Client: The target is a DUF507 family protein from a Deltaproteobacteria bacterium, possibly a single domain of it: MGTMRPSAAQLQRVAELLAKRLVAADVLTLDAPEEAVKARFAALLARNFEEEAEIEREAAAEAERVVRRGAPGVRREELDLRRVEQLVKQRIAERRGFAL

The starting binder is a nanobody, numbered sequentially along its chain: QVQLQESGGGLVQPGGSLRLSCAASGFTVSRYVMGWFRQAPGKEREFVAASLSEIGITNYADSVKGRFTISTDNAKNTVYLQMNSLNSGDTAVYYCAATYDIFGPYNDPSSYDYWGQGTQVTVSS

Predicted starting complex, target first:
């Protein structure tokens, strides 16, 4: 569960591309070394993925409760638990104000 | 601005059928837990059926399983309760209810934030 996280190298590449695009679009003017800006963007991206992983773990834990309360007695193999987890994940994200 | 309006109640003979409708406004029914409850004179409000159609969950009270079916028409933003094989124990005012909170118990009236005004169903010979 949750094994599809970007590597540190992938995060650095995304951060570098983002910084270059913002500077090229005149949105960002660098007052600091490029490596410090890339490190800041990478850290922000990493925090975003970490929070999403927390939400996914909570959703997995809560999905059975939602089924039990809404469909007691229904056999697990008769339910699309992936859809239930996706809905639960969405509702937890809404409560946190987190954009998925 | 959330409103629920039940319709379709009436007088029916034992063994007959009736379909209740609950037209909703101010929210999208497929995103909410939608419930039907009923209350006979002198009794507490009793759970009948609930659904969360976004993920295909339905739940029924034991006393109505196999006879009643909850369903939705998302284009009309309306929830239905098809009631078959009616008997005198089904006589009650039927209420539609709604909540966005998918985590609470669906068979508990306190879980629901919005309620309709009710429609009377009377089963008599």
């Amino acid at each position: 569960m949750g094994t599809m996280r970007p590597s540190a190298a992938q995060l650095q590449r995304v951060a570098e591309l983002l910084a270059k695009r913002l500077v090229a679009a005149d949105v960002l003017t660098l007052d600091a070394p490029e490596e410090a800006v890339k490190a800041r963007f990478a850290a922000l991206l990493a925090r975003n993925f970490e929070e999403e992983a927390e939400i996914e773990r909570e959703a997995a834990a809560e999905a059975e409760r939602v089924v039990r309360r809404g469909a007691p007695g229904v056999r697990r193999e008769e339910l699309d638990l992936r859809r239930v987890e996706q809905l639960v994940k969405q509702r937890i994200a809404e409560r946190r104000g987190f954009a998925l | 601005q959330v409103q629920l309006q039940e319709s379709g109640g009436g007088l029916v003979q034992p063994g007959g059928s009736l379909r209740l409708s609950c037209a909703a406004s101010g929210f999208t029914v497929s995103r909410y837990v939608m419930g039907w409850f009923r209350q006979a004179p002198g009794k507490e409000r009793e759970f009948v059926a609930a659904s969360l159609s976004e993920i295909g969950i339905t739940n029924y009270a034991d006393s109505v399983k196999g006879r009643f079916t909850i369903s939705t028409d998302n284009a009309k933003n309306t929830v239905y309760l098809q009631m078959n094989s009616l008997n005198s124990g089904d006589t009650a005012v039927y209420y539609c209810a709604a909540t966005y909170d998918i985590f609470g118990p669906y068979n508990d009236p306190s879980s629901y934030d919005y309620w309709g005004q009710g429609t009377q169903v009377t089963v008599s010979s």

Where do they meet?

Consultant: The nanobody's three CDR loops cover two helical stretches of the target, E62 to G70 and R83 to R95, and the loop between them. That surface mixes hydrophobic residues, such as V66, L87 and V88, with charged ones, such as R69, R91 and E94. All structures and binding changes here are computational predictions, with no measurement to confirm them.

Client: What does the mutant N59R+Y100R do?

Consultant: It is predicted to impair binding severely. N59 in CDR2 normally rests on target G70 and P72, while Y100 in CDR3 hydrogen-bonds to target R91 and E94. The mutant has no reliable placement. Added positive charge may suit this arginine-rich site poorly, but the two changes cannot be separated here.

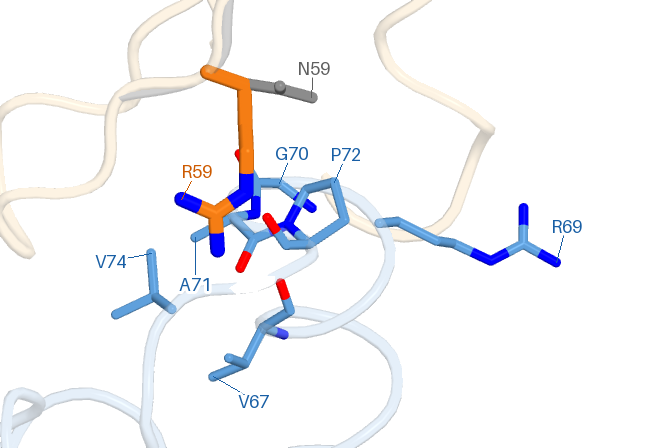
N59R laid onto the earlier pose near target G70 and P72, with the old side chain gray, the new one orange and target residues blue. Throughout, dashed lines are the polar contacts of just the one model drawn; the text goes by what most predictions agree on, which may be fewer bonds.

Client: What about R31K in CDR1?

Consultant: It ranks about the same. Lysine keeps the backbone hydrogen bond to target R91, but loses both a salt bridge with target E94 and a close approach to R91's like charge, effects that may cancel. Binder Y100 gains a hydrogen bond to R91. The starting sequence remains the working design.

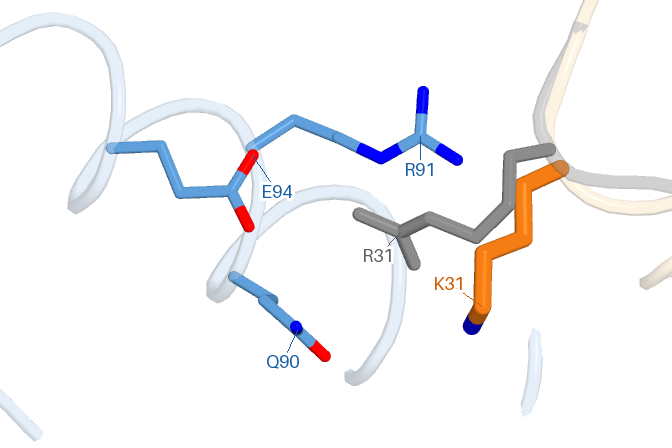
R31K beside target Q90, R91 and E94.

Client: And F103D in CDR3?

Consultant: Expect a much weaker binder, with no dependable docking. The original ring lies among target V66, V88, R91 and R95. A short, charged aspartate probably cannot replace that broad nonpolar contact, even with arginines nearby.

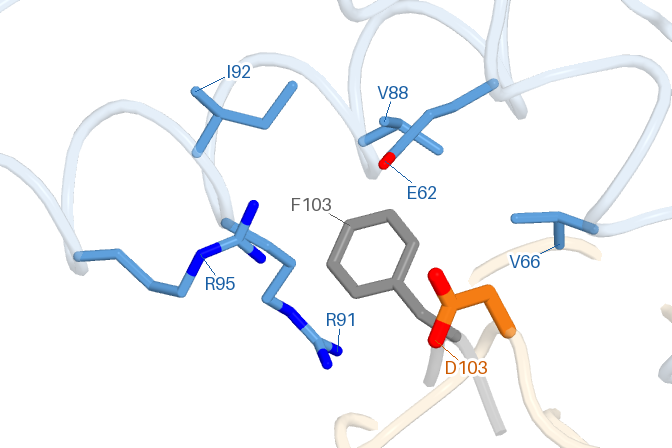
F103D among target V66, V88, R91 and R95.

Client: How does N59G fare?

Consultant: It ranks lower, and its position on the target becomes uncertain. Glycine has no side chain to lay against target G70 and P72, and it may also loosen CDR2.

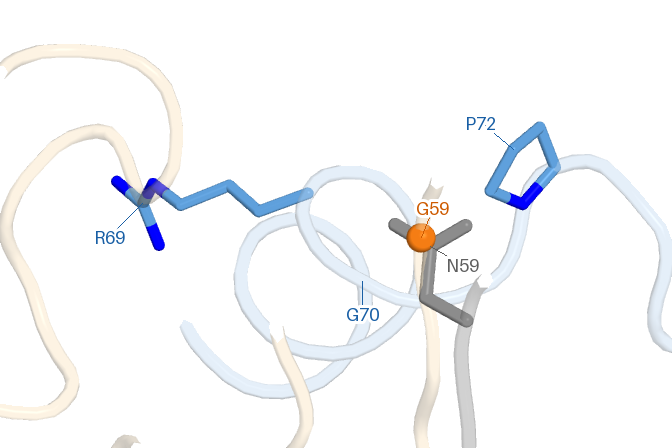
N59G near target R69, G70 and P72.

Client: What happens with I55V+P105F?

Consultant: The modelled interface improves, and this becomes the working design. In CDR2, valine keeps isoleucine's contacts with target R83, V84 and L87. In CDR3, phenylalanine leans on target R69, which proline only grazed, and Y100 gains a hydrogen bond to target R91. Aromatic rings pair well with arginine, but neither change can be credited alone.

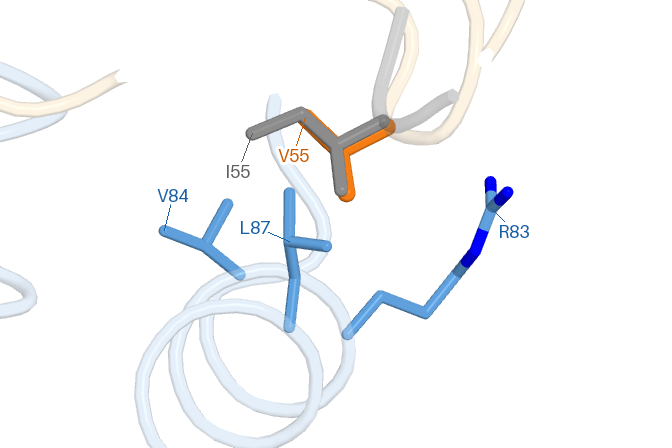
I55V against target R83, V84 and L87.

Client: What about I102Y in CDR3?

Consultant: It ranks far lower. Isoleucine sits against target L87, V88 and R91. With tyrosine, the nanobody docks differently, and the ring meets target F41, L44, L45 and N48. The larger, more polar side chain may not fit the original spot.

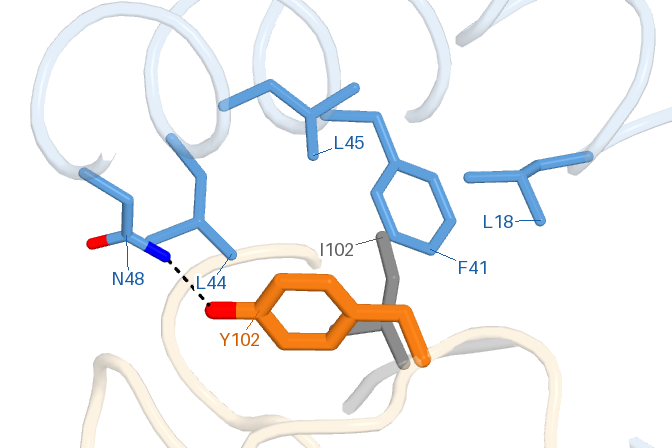
I102Y near target F41, L44, L45 and N48, with the old binder laid onto the new pose.

Client: And E54D+Y100R?

Consultant: The pair is predicted to destabilize the complex greatly. E54 in CDR2 normally forms a salt bridge with target R91 and a backbone hydrogen bond to target R83. The mutant binds in another orientation, pairing D54 with target R47 and R100 with target E52. These new salt bridges apparently cannot make up for the original contacts.

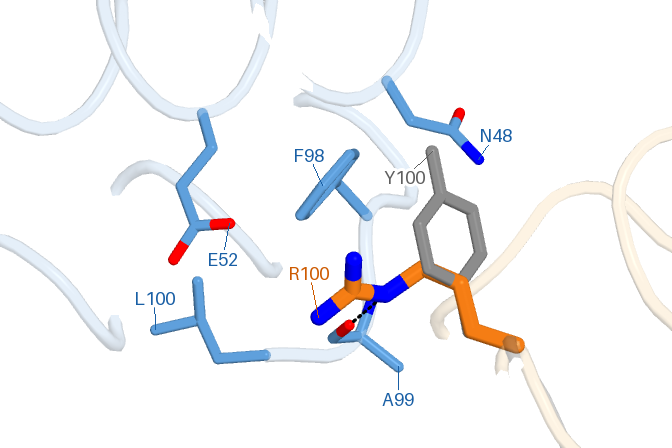
Y100R near target E52, F98 and A99, with the old binder laid onto the new pose.

Client: What does Y100R do alone?

Consultant: It is expected to be a weaker binder. Tyrosine lies along target R91 and hydrogen-bonds to both it and E94. Arginine finds no lasting partner, and the nanobody shifts. Losing the ring and putting a positive charge beside R91 could both contribute.

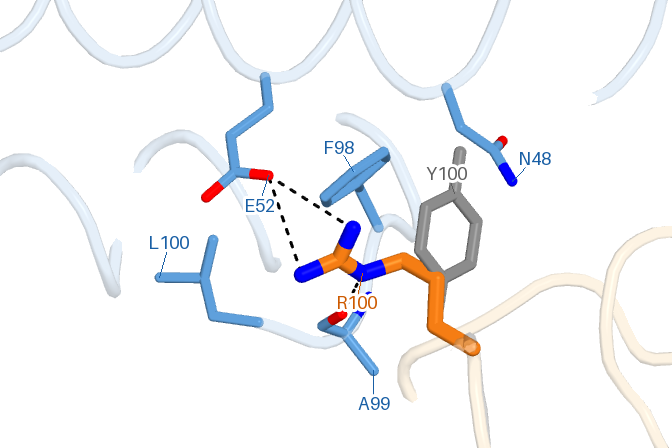
Y100R with target N48, E52 and F98, the old binder laid onto the new pose.

Client: And V55L+Y100R?

Consultant: The modelled interface deteriorates sharply, leaving no trustworthy arrangement. The drop exceeds that of Y100R alone, so leucine may fit against target R83, V84 and L87 less well than valine, at least in this combination.

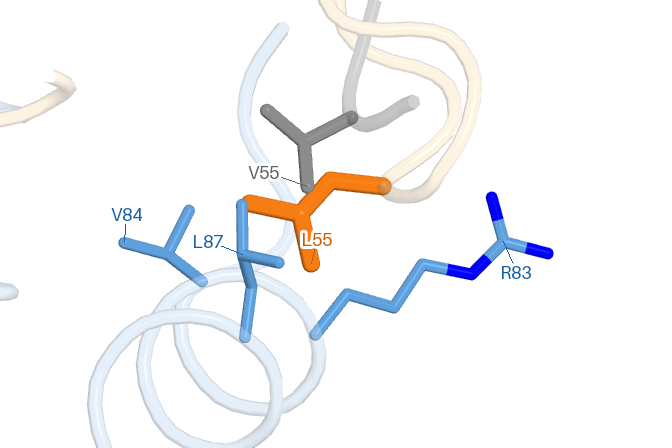
V55L beside target R83, V84 and L87.

Client: How about I57N+F105D?

Consultant: It ranks much lower, and no clear binding position emerges. I57 in CDR2 covers target G70 and A71, and F105 rests on target R69. Both become smaller and polar, probably sacrificing packing, though either could be responsible.

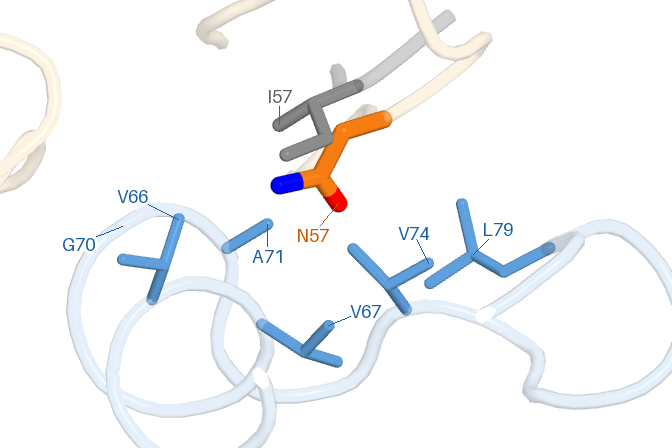
I57N near target V67, G70 and A71.

Client: What does Y106D in CDR3 do?

Consultant: It is predicted to impair binding strongly. Tyrosine covers target G70, where the lack of a side chain lets a ring come close. Aspartate only brushes target R69. Binder I57 newly reaches target V66, and binder T58 forms a backbone hydrogen bond with target A71, but these seem poor compensation.

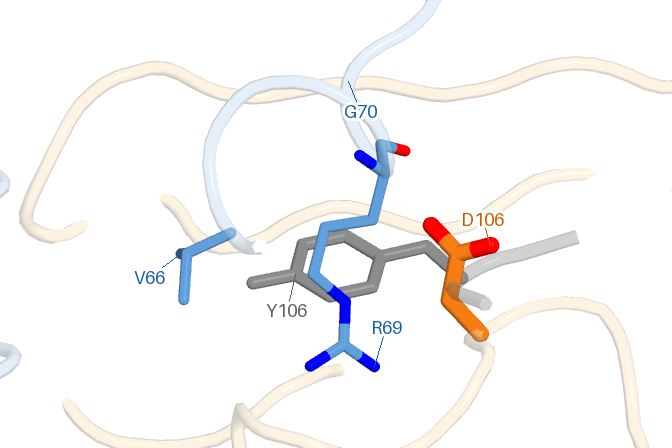
Y106D beside target V66, R69 and G70.

Client: And F103Q?

Consultant: Again, expect a far weaker binder with no settled position. F103 fills the space among target V66, V88, R91 and R95, and its backbone now hydrogen-bonds to target R69. Glutamine is neutral, so aspartate's charge was probably not the whole problem: the hydrophobic ring seems to matter.

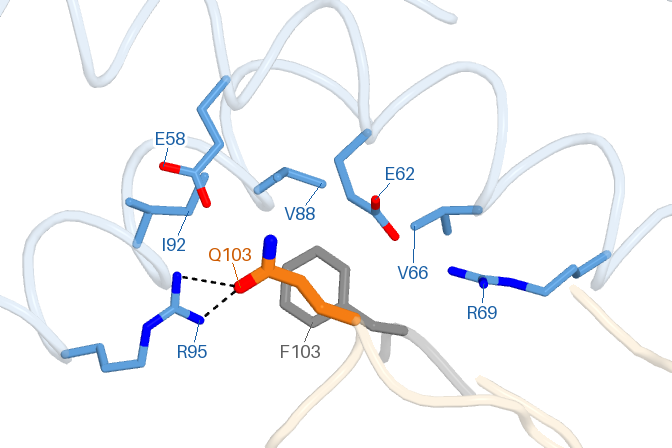
F103Q among target V66, R69, V88 and R95.

Client: What does R31K do in the current working design?

Consultant: This time it is predicted to improve binding, and it is carried forward. As before, the backbone bond to target R91 stays, while the E94 salt bridge and the like-charge approach to R91 go. Less repulsion may help, but the contacts do not explain why the gain appears only in this background.

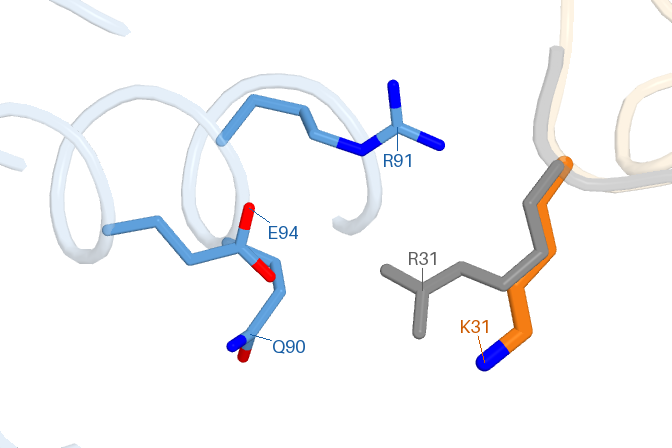
R31K near target Q90, R91 and E94.

Client: What about V55F?

Consultant: The modelled interface deteriorates badly. The ring trades target R83 for V88 while still touching V84 and L87. Binder L52 loses target L87, and binder I102 loses both L87 and V88. Despite new contacts from binder E54 and F103, the bulky ring seems to crowd out its neighbours.

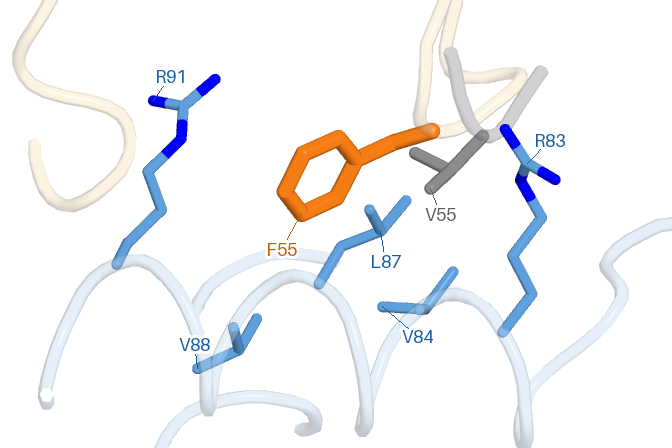
V55F against target V84, L87 and V88.

Client: And K31I+F105Y?

Consultant: That mutant ranks far lower and cannot be placed with confidence. It puts a branched hydrophobic residue where K31's backbone bonds to target R91, and adds a hydroxyl to the ring on target R69. Which change does the damage is unclear.

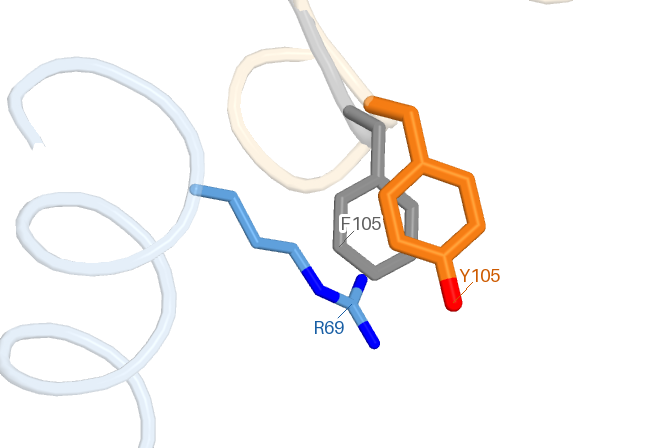
F105Y laid onto the earlier pose beside target R69.

Client: How does I57L fare?

Consultant: It is predicted to stabilize the complex, and it joins the working design. Leucine keeps isoleucine's contact with target A71 but leaves G70, and binder N59 loses target P72. Leucine's shape may sit more comfortably here, but the contacts alone do not explain the gain.

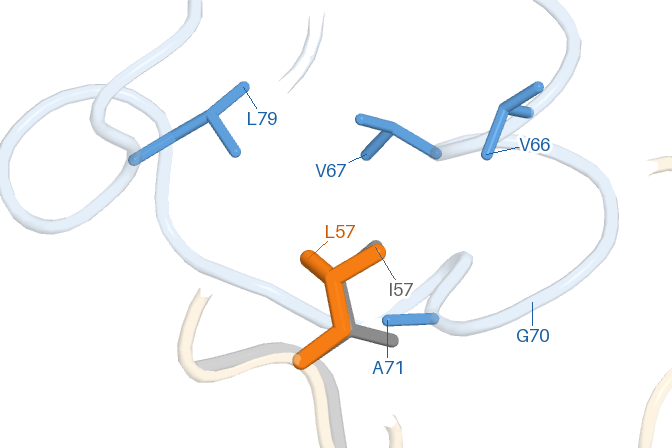
I57L near target G70, A71 and L79.

Client: What about Y106R?

Consultant: It is expected to bind much more weakly. Arginine gives up target G70, hydrogen-bonds to the backbone of target V66 and V67, and lies against R69. The nanobody shifts, and its L57 loses target A71. With both charges faring poorly, the ring on G70 looks important.

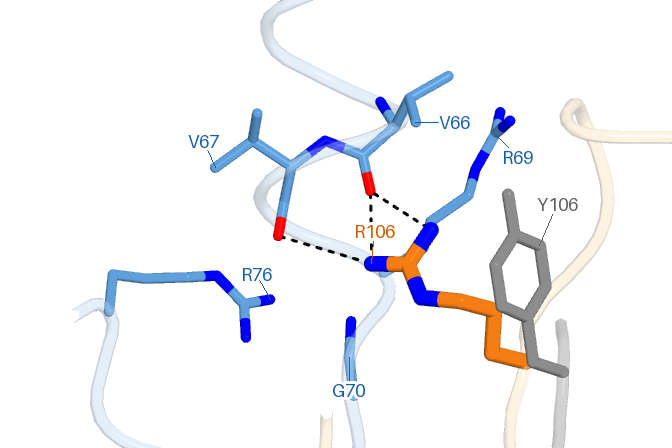
Y106R beside target V66, V67, R69 and G70.

Client: And Y100R+F103S?

Consultant: The pair is predicted to destabilize the complex severely, with no convincing docking. It removes both aromatic rings that contact target R91, and serine is probably too small to span F103's surface, which now includes target E62.

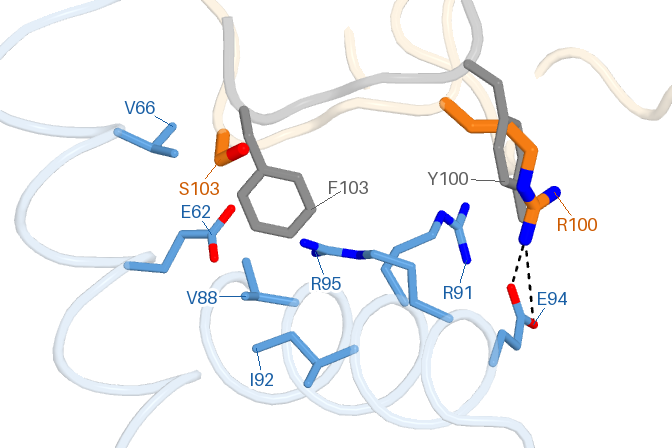
F103S and Y100R near target V66, V88, R91 and E94.

Client: What does E54Y do?

Consultant: It ranks far lower. Tyrosine keeps the backbone bond to target R83 and settles against R83 and L87, but the salt bridge with target R91 is gone. That charge pairing appears to be worth more than the added packing.

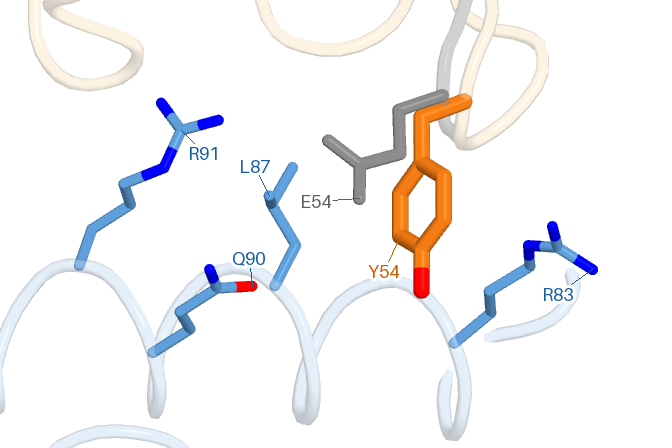
E54Y among target R83, L87 and R91.

Client: Which design comes out best overall?

Consultant: The one carrying R31K+I55V+I57L+P105F. It is predicted to bind far better than the start, with moderate confidence in the modelled interface. Its sequence is: QVQLQESGGGLVQPGGSLRLSCAASGFTVSKYVMGWFRQAPGKEREFVAASLSEVGLTNYADSVKGRFTISTDNAKNTVYLQMNSLNSGDTAVYYCAATYDIFGFYNDPSSYDYWGQGTQVTVSS

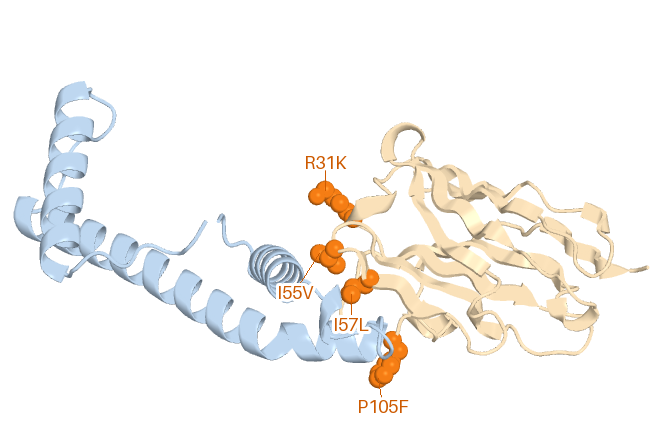
The final complex, with the target pale blue, the binder pale orange and the side chains that differ from the start as orange spheres.

Client: So what does this target want from a binder?

Consultant: The predictions favor surrounding target R91 with the nanobody's E54 salt bridge, the Y100 and F103 rings, and a backbone bond from position 31, where lysine matches or beats arginine. They favor aliphatic side chains at binder positions 52, 55 and 102 over the target's hydrophobic patch around L87.

On the other stretch, they favor binder Y106 and N59 on target G70, and L57 on target A71. F105 on target R69 belongs to the best design, though its own contribution is never isolated.

They argue against aromatic bulk at binder positions 55 and 102, glycine at 59, losing the acid at 54, and swapping the rings at 100, 103 or 106 for charged or small polar side chains.